# A helical minibinder against an Artemisia annua SKP1-like protein

## The starting interface

The starting design is a 70-residue minibinder whose two helices, joined by an acidic loop, lie against an SKP1-like protein from Artemisia annua. Structures here are predictions, and the effect of each replacement is likewise inferred by computation rather than measured.

Target sequence: MSTIYLKSSDDQPFSMEEAAVKLSLKLKRIIEVKDRVNYFIRIDNVKGIILTKVIDYCHNHIISKDDTEVLKLFDQEFVRNVDEVSMMYLMDAAKNLEIESLYELCYPALIDKLKAKKLHEIEEMFYKEDLDQVAGICLETVLSSLDLRK

Starting binder: SSRRRRRRLAWAAFFLFILNHLVKVLEEEDDDDDDDDDDDDDDGKVSAEELARLLARLTERALAAVAAAD

Folding the sequences together gives this model.
Amino acid sequence: MSTIYLKSSDDQPFSMEEAAVKLSLKLKRIIEVKDRVNYFIRIDNVKGIILTKVIDYCHNHIISKDDTEVLKLFDQEFVRNVDEVSMMYLMDAAKNLEIESLYELCYPALIDKLKAKKLHEIEEMFYKEDLDQVAGICLETVLSSLDLRK
Amino acid sequence: SSRRRRRRLAWAAFFLFILNHLVKVLEEEDDDDDDDDDDDDDDGKVSAEELARLLARLTERALAAVAAAD
């Protein structure tokens, strides 16, 4: 059992089992060249409060890997307890860390939550500026997805 | 700083991407022609038409910001 140490962008330390870390293709690539000992892998642009949720997701998906019903219930509860803004931060972190399954879980959940919003609440979310984050979203990837240039 | 401006633009683009999909989801639901509409806006749900108008306004602002940045 190999333990991997992480540090969030706001310097909070975390640890994960190697199996859980490998759900992130980005981190998997980093640890596959890890014969250089780096006790902490810094995760840029992901604050500890969001990284906690990412780690919780990965841990449960490894522990219950073969139990589809447990994972289904975990995923339902996982997204139910996250508000829309935090969901967008989770999606940004999932894209940053290349955890496709987390991104694919969060995206439809966000759509469902937004369907319950009033128009002014959606507009308020657009203009909300968060002083401490969002920087991990890749502008070119998002713009390509929107077809703003097509 | 330019890094902060780039972050705000990326956030805006991501949010507009999400809203564009939401409009399409709502349009799909509205295509089931239900004319028994009391025009009661207190059910707390956004209509596709209202959201599409908001999306158009926000998209124009984002495109103007991109043009100014480049």

Binder helix 1 lays W11, F14, F15, F17, I18 and L22 on a largely hydrophobic target surface that includes M88, M91, Y107, I111, I122, F126 and V142. Helix 2 covers target L119, I122, E123, F126 and Y127. Each variant is built on the reference, the best design so far, and compared with it. Replacements are always in the binder, and residues numbered above 70 are always the target's.

## The hydrophobic core and the N-terminus

R4→M/G44→Y/L54→Y is expected to reduce affinity. L54 packs against target L119, I122 and E123, whereas tyrosine misses I122. The binder shifts, and A12 and L16 lose target F126. The larger ring may fit poorly here, although the other replacements, both at marginal contacts, could contribute.

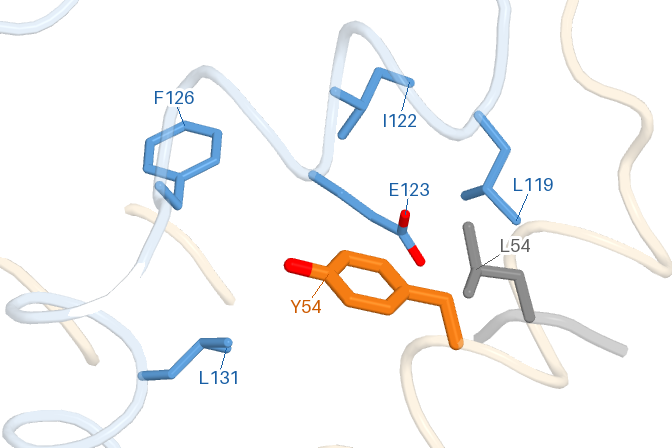
L54→Y beside target L119, I122 and E123, with the old side chain gray, the new one orange and target residues blue. Only one of the repeated predictions is pictured each time, with dashes for its possible hydrogen bonds; the text counts only contacts that most of the models share.

With R6→I/R7→M, predicted binding is about the same. Position 6 has no stable contact either way. Methionine settles on target V134 and A135, which arginine only grazes, but brings no evident benefit.

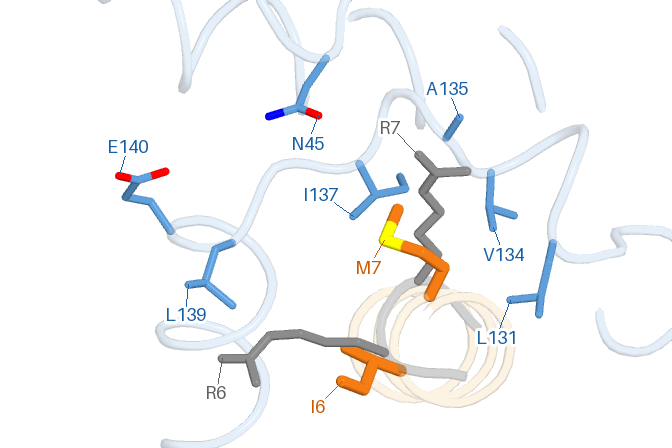
R6→I and R7→M near target V134, A135 and I137.

Predicted binding is far weaker for L9→D/F14→G/F15→W, which cannot be placed reliably on the target. In the reference, F14 contacts target M88, M91, I137 and V142, while F15 contacts M88, I122, M125 and F126. Glycine removes one ring and tends to destabilize helices, and tryptophan enlarges the other, so either could disrupt the core.

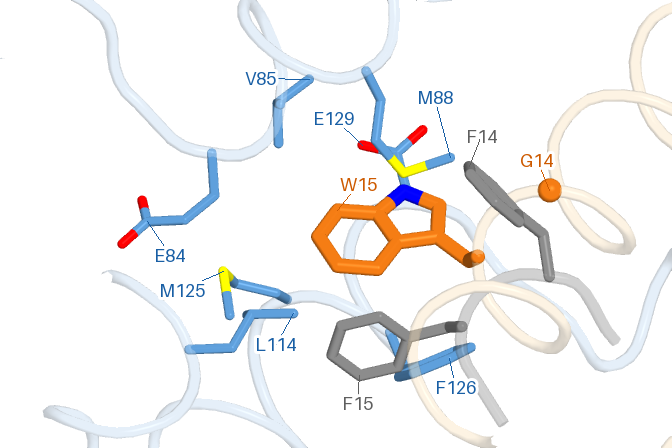
F14→G and F15→W with target M88, M125 and F126.

G44→Y/L54→I/L63→M is expected to reduce affinity sharply. Y44 rests on target K118, but I54 keeps only L119, position 63 loses L148, and binder F17 leaves Y107. Leucine may fit position 54 best, yet both variants there also carry G44→Y, so the causes cannot be separated.

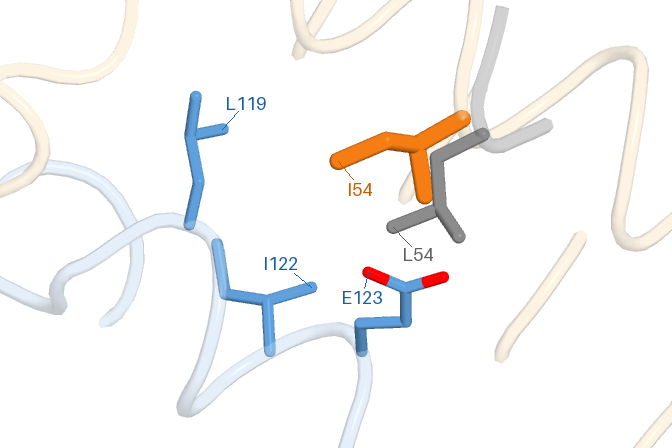
L54→I beside target L119, I122 and E123.

F14→V/L58→W gives much weaker predicted binding and no dependable binding geometry. Valine is probably too short to span the F14 site, and tryptophan may crowd target F126 and Y127, where L58 normally rests.

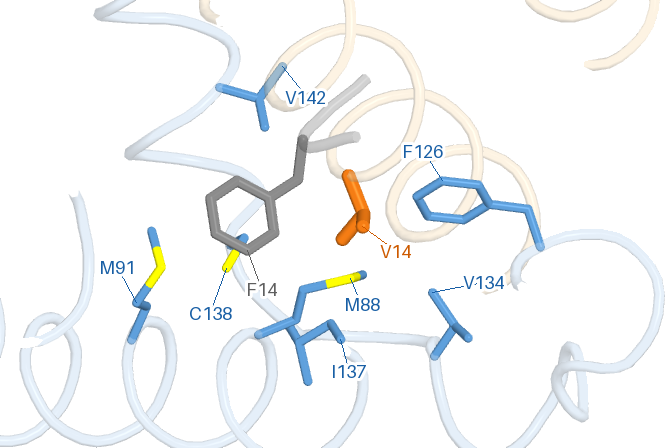
F14→V among target M88, M91, I137 and V142.

R6→L/R7→F/E50→T leaves expected affinity essentially unchanged. L6 makes no lasting contact, F7 lies on target V134, and T50 touches L119 as glutamate does. Extra hydrophobic surface near the N-terminus again seems to add little.

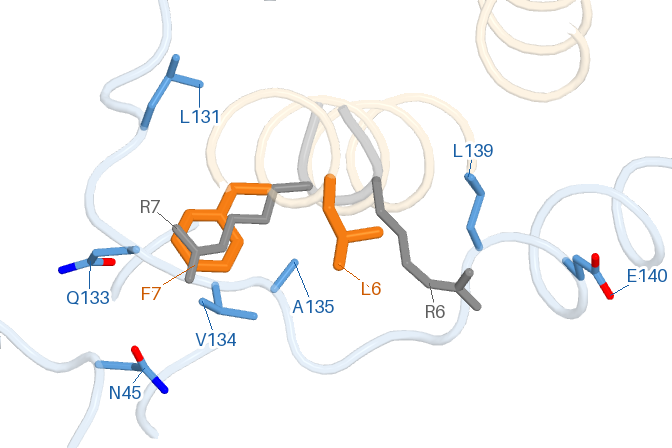
R6→L and R7→F near target L131, V134 and A135.

## The loop, helix 2 and neighboring core positions

A12→Q/K45→P/E49→S is expected to enhance affinity, and this variant becomes the reference. The replaced positions keep their roles: 12 lies on target F126, 45 brushes K115, and 49 has no stable contact. Elsewhere, binder W11 gains target V85 and D43 forms a salt bridge with K118. Proline may stiffen the loop helpfully, but no replacement is isolated.

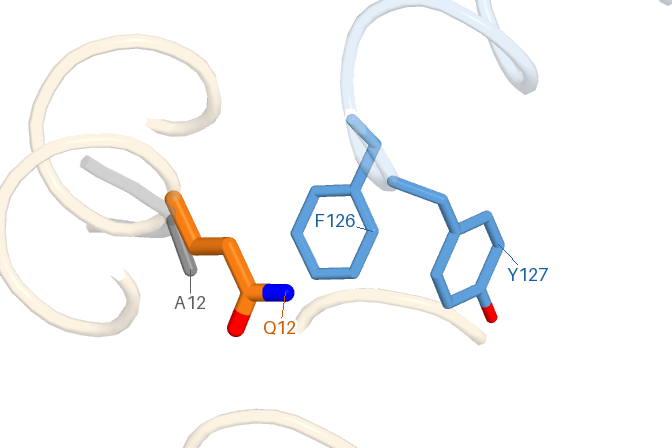
A12→Q beside target F126 and Y127.

For F14→R/V46→I, predicted binding is much weaker, and the binder's position is uncertain. Arginine brings a charge to the site lined by target M88, M91 and I137. That is a likelier cause than adding one methyl group to V46, which lies on L119.

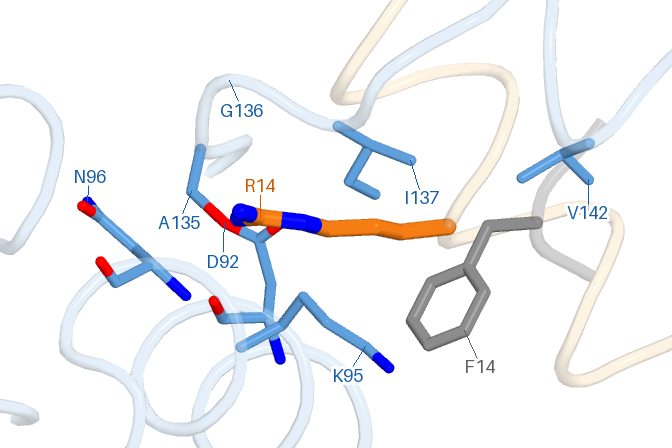
F14→R near target D92, I137 and V142, with the variant superposed on the reference pose.

With L51→A/L63→E, predicted binding is stronger, and both replacements carry forward into a new reference. Alanine gives up L51's contact with target I122, while position 63, already without a stable contact in the outgoing reference, stays that way. The loop rearranges: P45 meets target A116 and V46 makes a backbone-to-backbone hydrogen bond with K117, although the D43 salt bridge disappears. A smaller residue at 51 may let the loop settle, and glutamate may suit a position outside the interface.

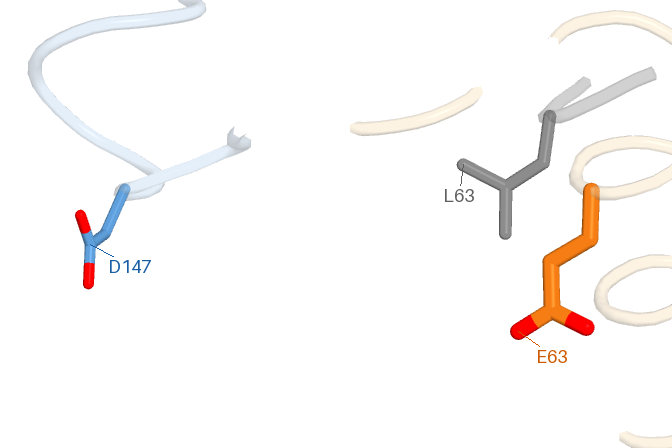
L63→E near target D147.

F14→I/L22→F/A62→L is expected to reduce affinity. I14 touches target I137 and V142 but loses M88, M91 and L146. F22 adds I122 to leucine's contacts, and L62 finds no stable partner. Binder F17 also loses Y107. A branched aliphatic side chain seems a poor substitute for the ring at 14, though crowding at 22 is also possible.

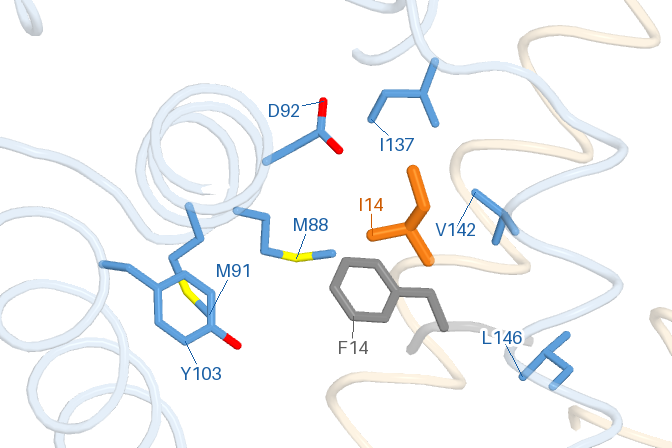
F14→I among target M88, M91, I137 and V142.

Predicted binding is weaker with L58→K/R61→E. Lysine forms a salt bridge with target E123 and a hydrogen bond with Y127, but abandons leucine's packing on F126 and Y127. E61 loses arginine's hold on Y127. The new polar bonds apparently do not make up for uncovering these rings.

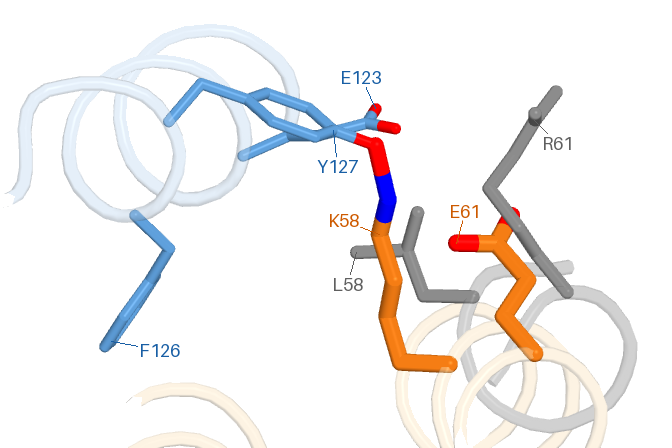
L58→K and R61→E beside target E123, F126 and Y127.

## The aromatic contacts and their polar edges

Q12→A/H21→Q has little effect on expected affinity. Q21 preserves histidine's hydrogen bond and packing with target Y107, though it loses I111. Alanine still touches F126, and its harmless return suggests that Q12 is not the main source of the earlier gain.

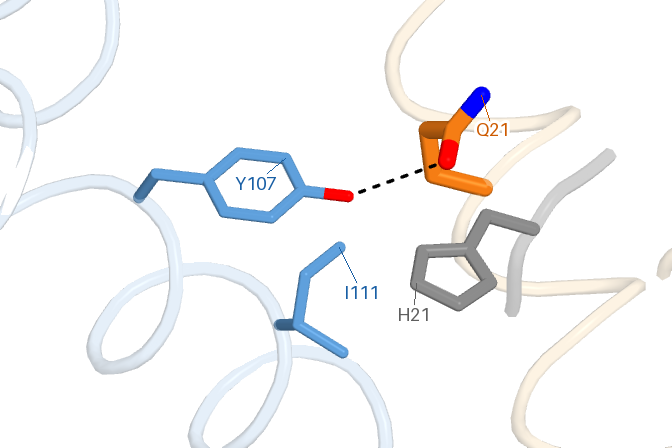
H21→Q beside target Y107 and I111.

Predicted binding holds level for Q12→A/D31→E/R61→E. Position 31 stays clear of the target, and E61 this time hydrogen-bonds to target Y127. Since glutamate is tolerated here, L58→K is the likelier cause of the loss in L58→K/R61→E.

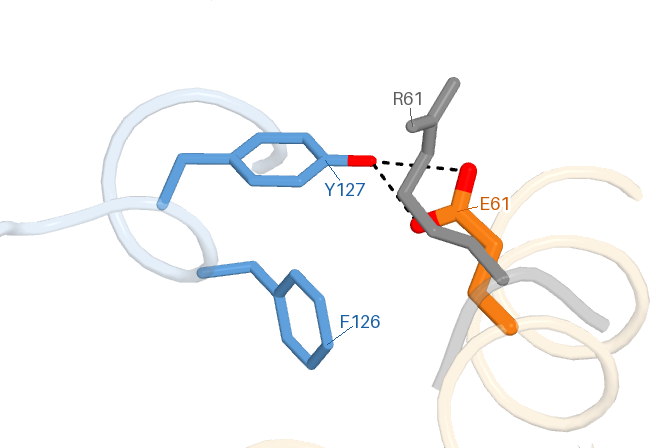
R61→E beside target F126 and Y127.

R7→Y/H21→K also leaves predicted binding about where it is. Tyrosine trades the salt bridge that R7 now makes with target D132 for packing on V134. K21 lies against Y107 without a hydrogen bond, so neither polar interaction appears essential.

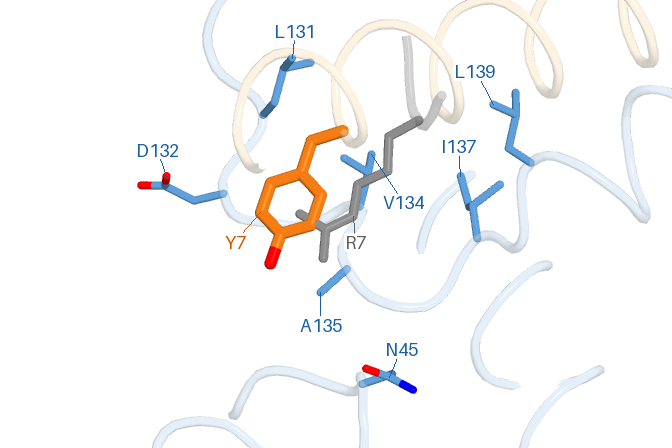
R7→Y near target D132, V134 and A135.

H21→N/L22→K is expected to reduce affinity greatly, and no well-defined complex emerges. L22 normally packs against target I111, L114 and K115, so lysine would put a charge against hydrophobic residues and beside another lysine. That is the more probable cause, given the tolerance of position 21, although asparagine is shorter than the residues accepted there.

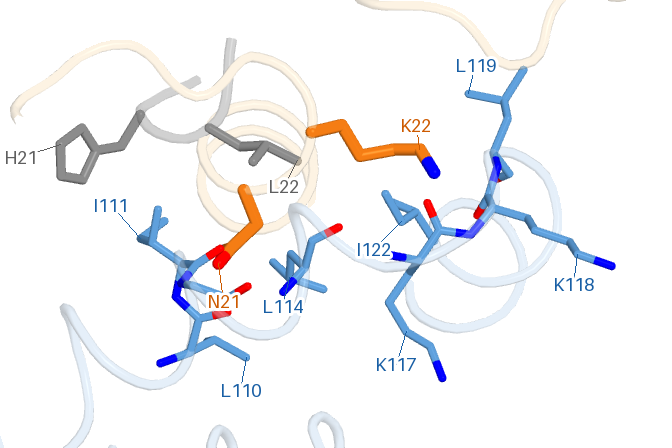
H21→N and L22→K near target I111, L114 and K117, with the variant superposed on the reference pose.

With F14→H/E50→M, expected affinity is comparable to the reference. Histidine keeps target M88 and M91, loses V142 and L146, and gains packing and a hydrogen bond with Y103. M50 still touches L119. Set beside the glycine, valine, arginine and isoleucine variants, this suggests that position 14 needs a flat ring more than strict hydrophobicity.

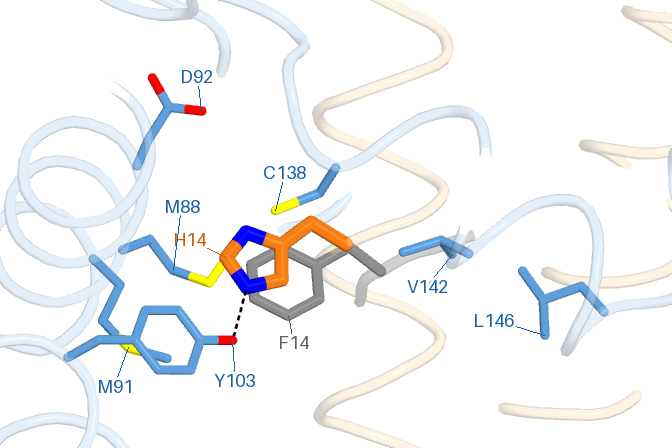
F14→H among target M88, M91 and Y103.

## The end of helix 1 and the loop

L9→I/E29→L/A51→L gives weaker predicted binding. I9 has no stable contact, and L29 exchanges the salt bridge with target K115 for simple packing. L51 regains I122, while binder V25 loses K115 and P45 loses A116. This partial undoing of the earlier rearrangement fits a preference for alanine at 51, but the missing salt bridge could equally be responsible.

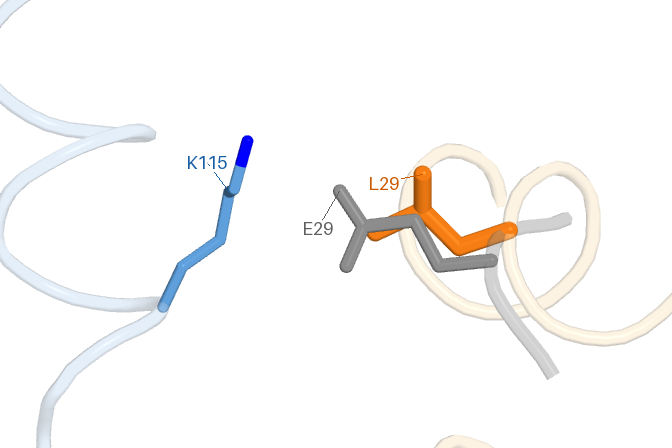
E29→L beside target K115.

D43→A/V46→I makes no appreciable difference to predicted binding. Position 43 only skims target K118 either way, and I46 keeps the K117 backbone hydrogen bond and the packing on L119 and I122. This tolerance points to arginine as the problem in F14→R/V46→I.

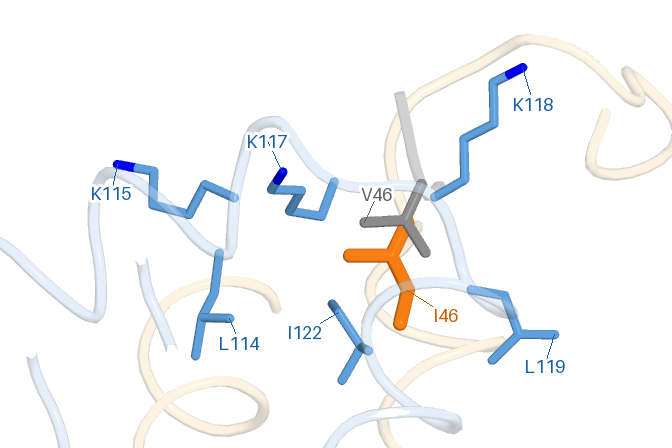
V46→I beside target K117, L119 and I122.

## The resulting interface

The best design carries A12→Q/K45→P/E49→S/L51→A/L63→E. Its predicted binding is far stronger than that of the starting design, and its interface is modelled with confidence.

Final binder: SSRRRRRRLAWQAFFLFILNHLVKVLEEEDDDDDDDDDDDDDDGPVSASEAARLLARLTERAEAAVAAAD

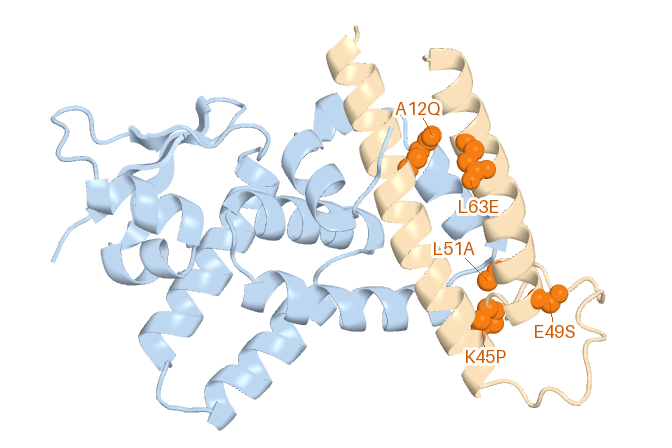
The final complex, with the target pale blue, the binder pale orange and side chains that differ from the start as orange spheres.

The predictions favor an intact hydrophobic face on binder helix 1. Position 14 prefers a ring, phenylalanine or histidine, against target M88 and M91, and position 22 does best as leucine beside I111 and L114. W11, F15, F17 and I18 complete this face, although their alternatives are largely untested. On helix 2, leucines at 54 and 58 are favored over target I122, F126 and Y127.

Between the helices, the favored arrangement has P45, valine or isoleucine at 46 with its backbone bonded to target K117, and a small residue at 51. An acidic residue at 29, facing target K115, seems worth keeping. Positions 6, 7, 12, 21, 50 and 61 accept varied side chains without a predicted gain. Because replacements come in groups, these preferences remain inferences. The predictions argue against small, branched or charged residues at 14, lysine at 22 or 58, and bulky rings at 54 or 58.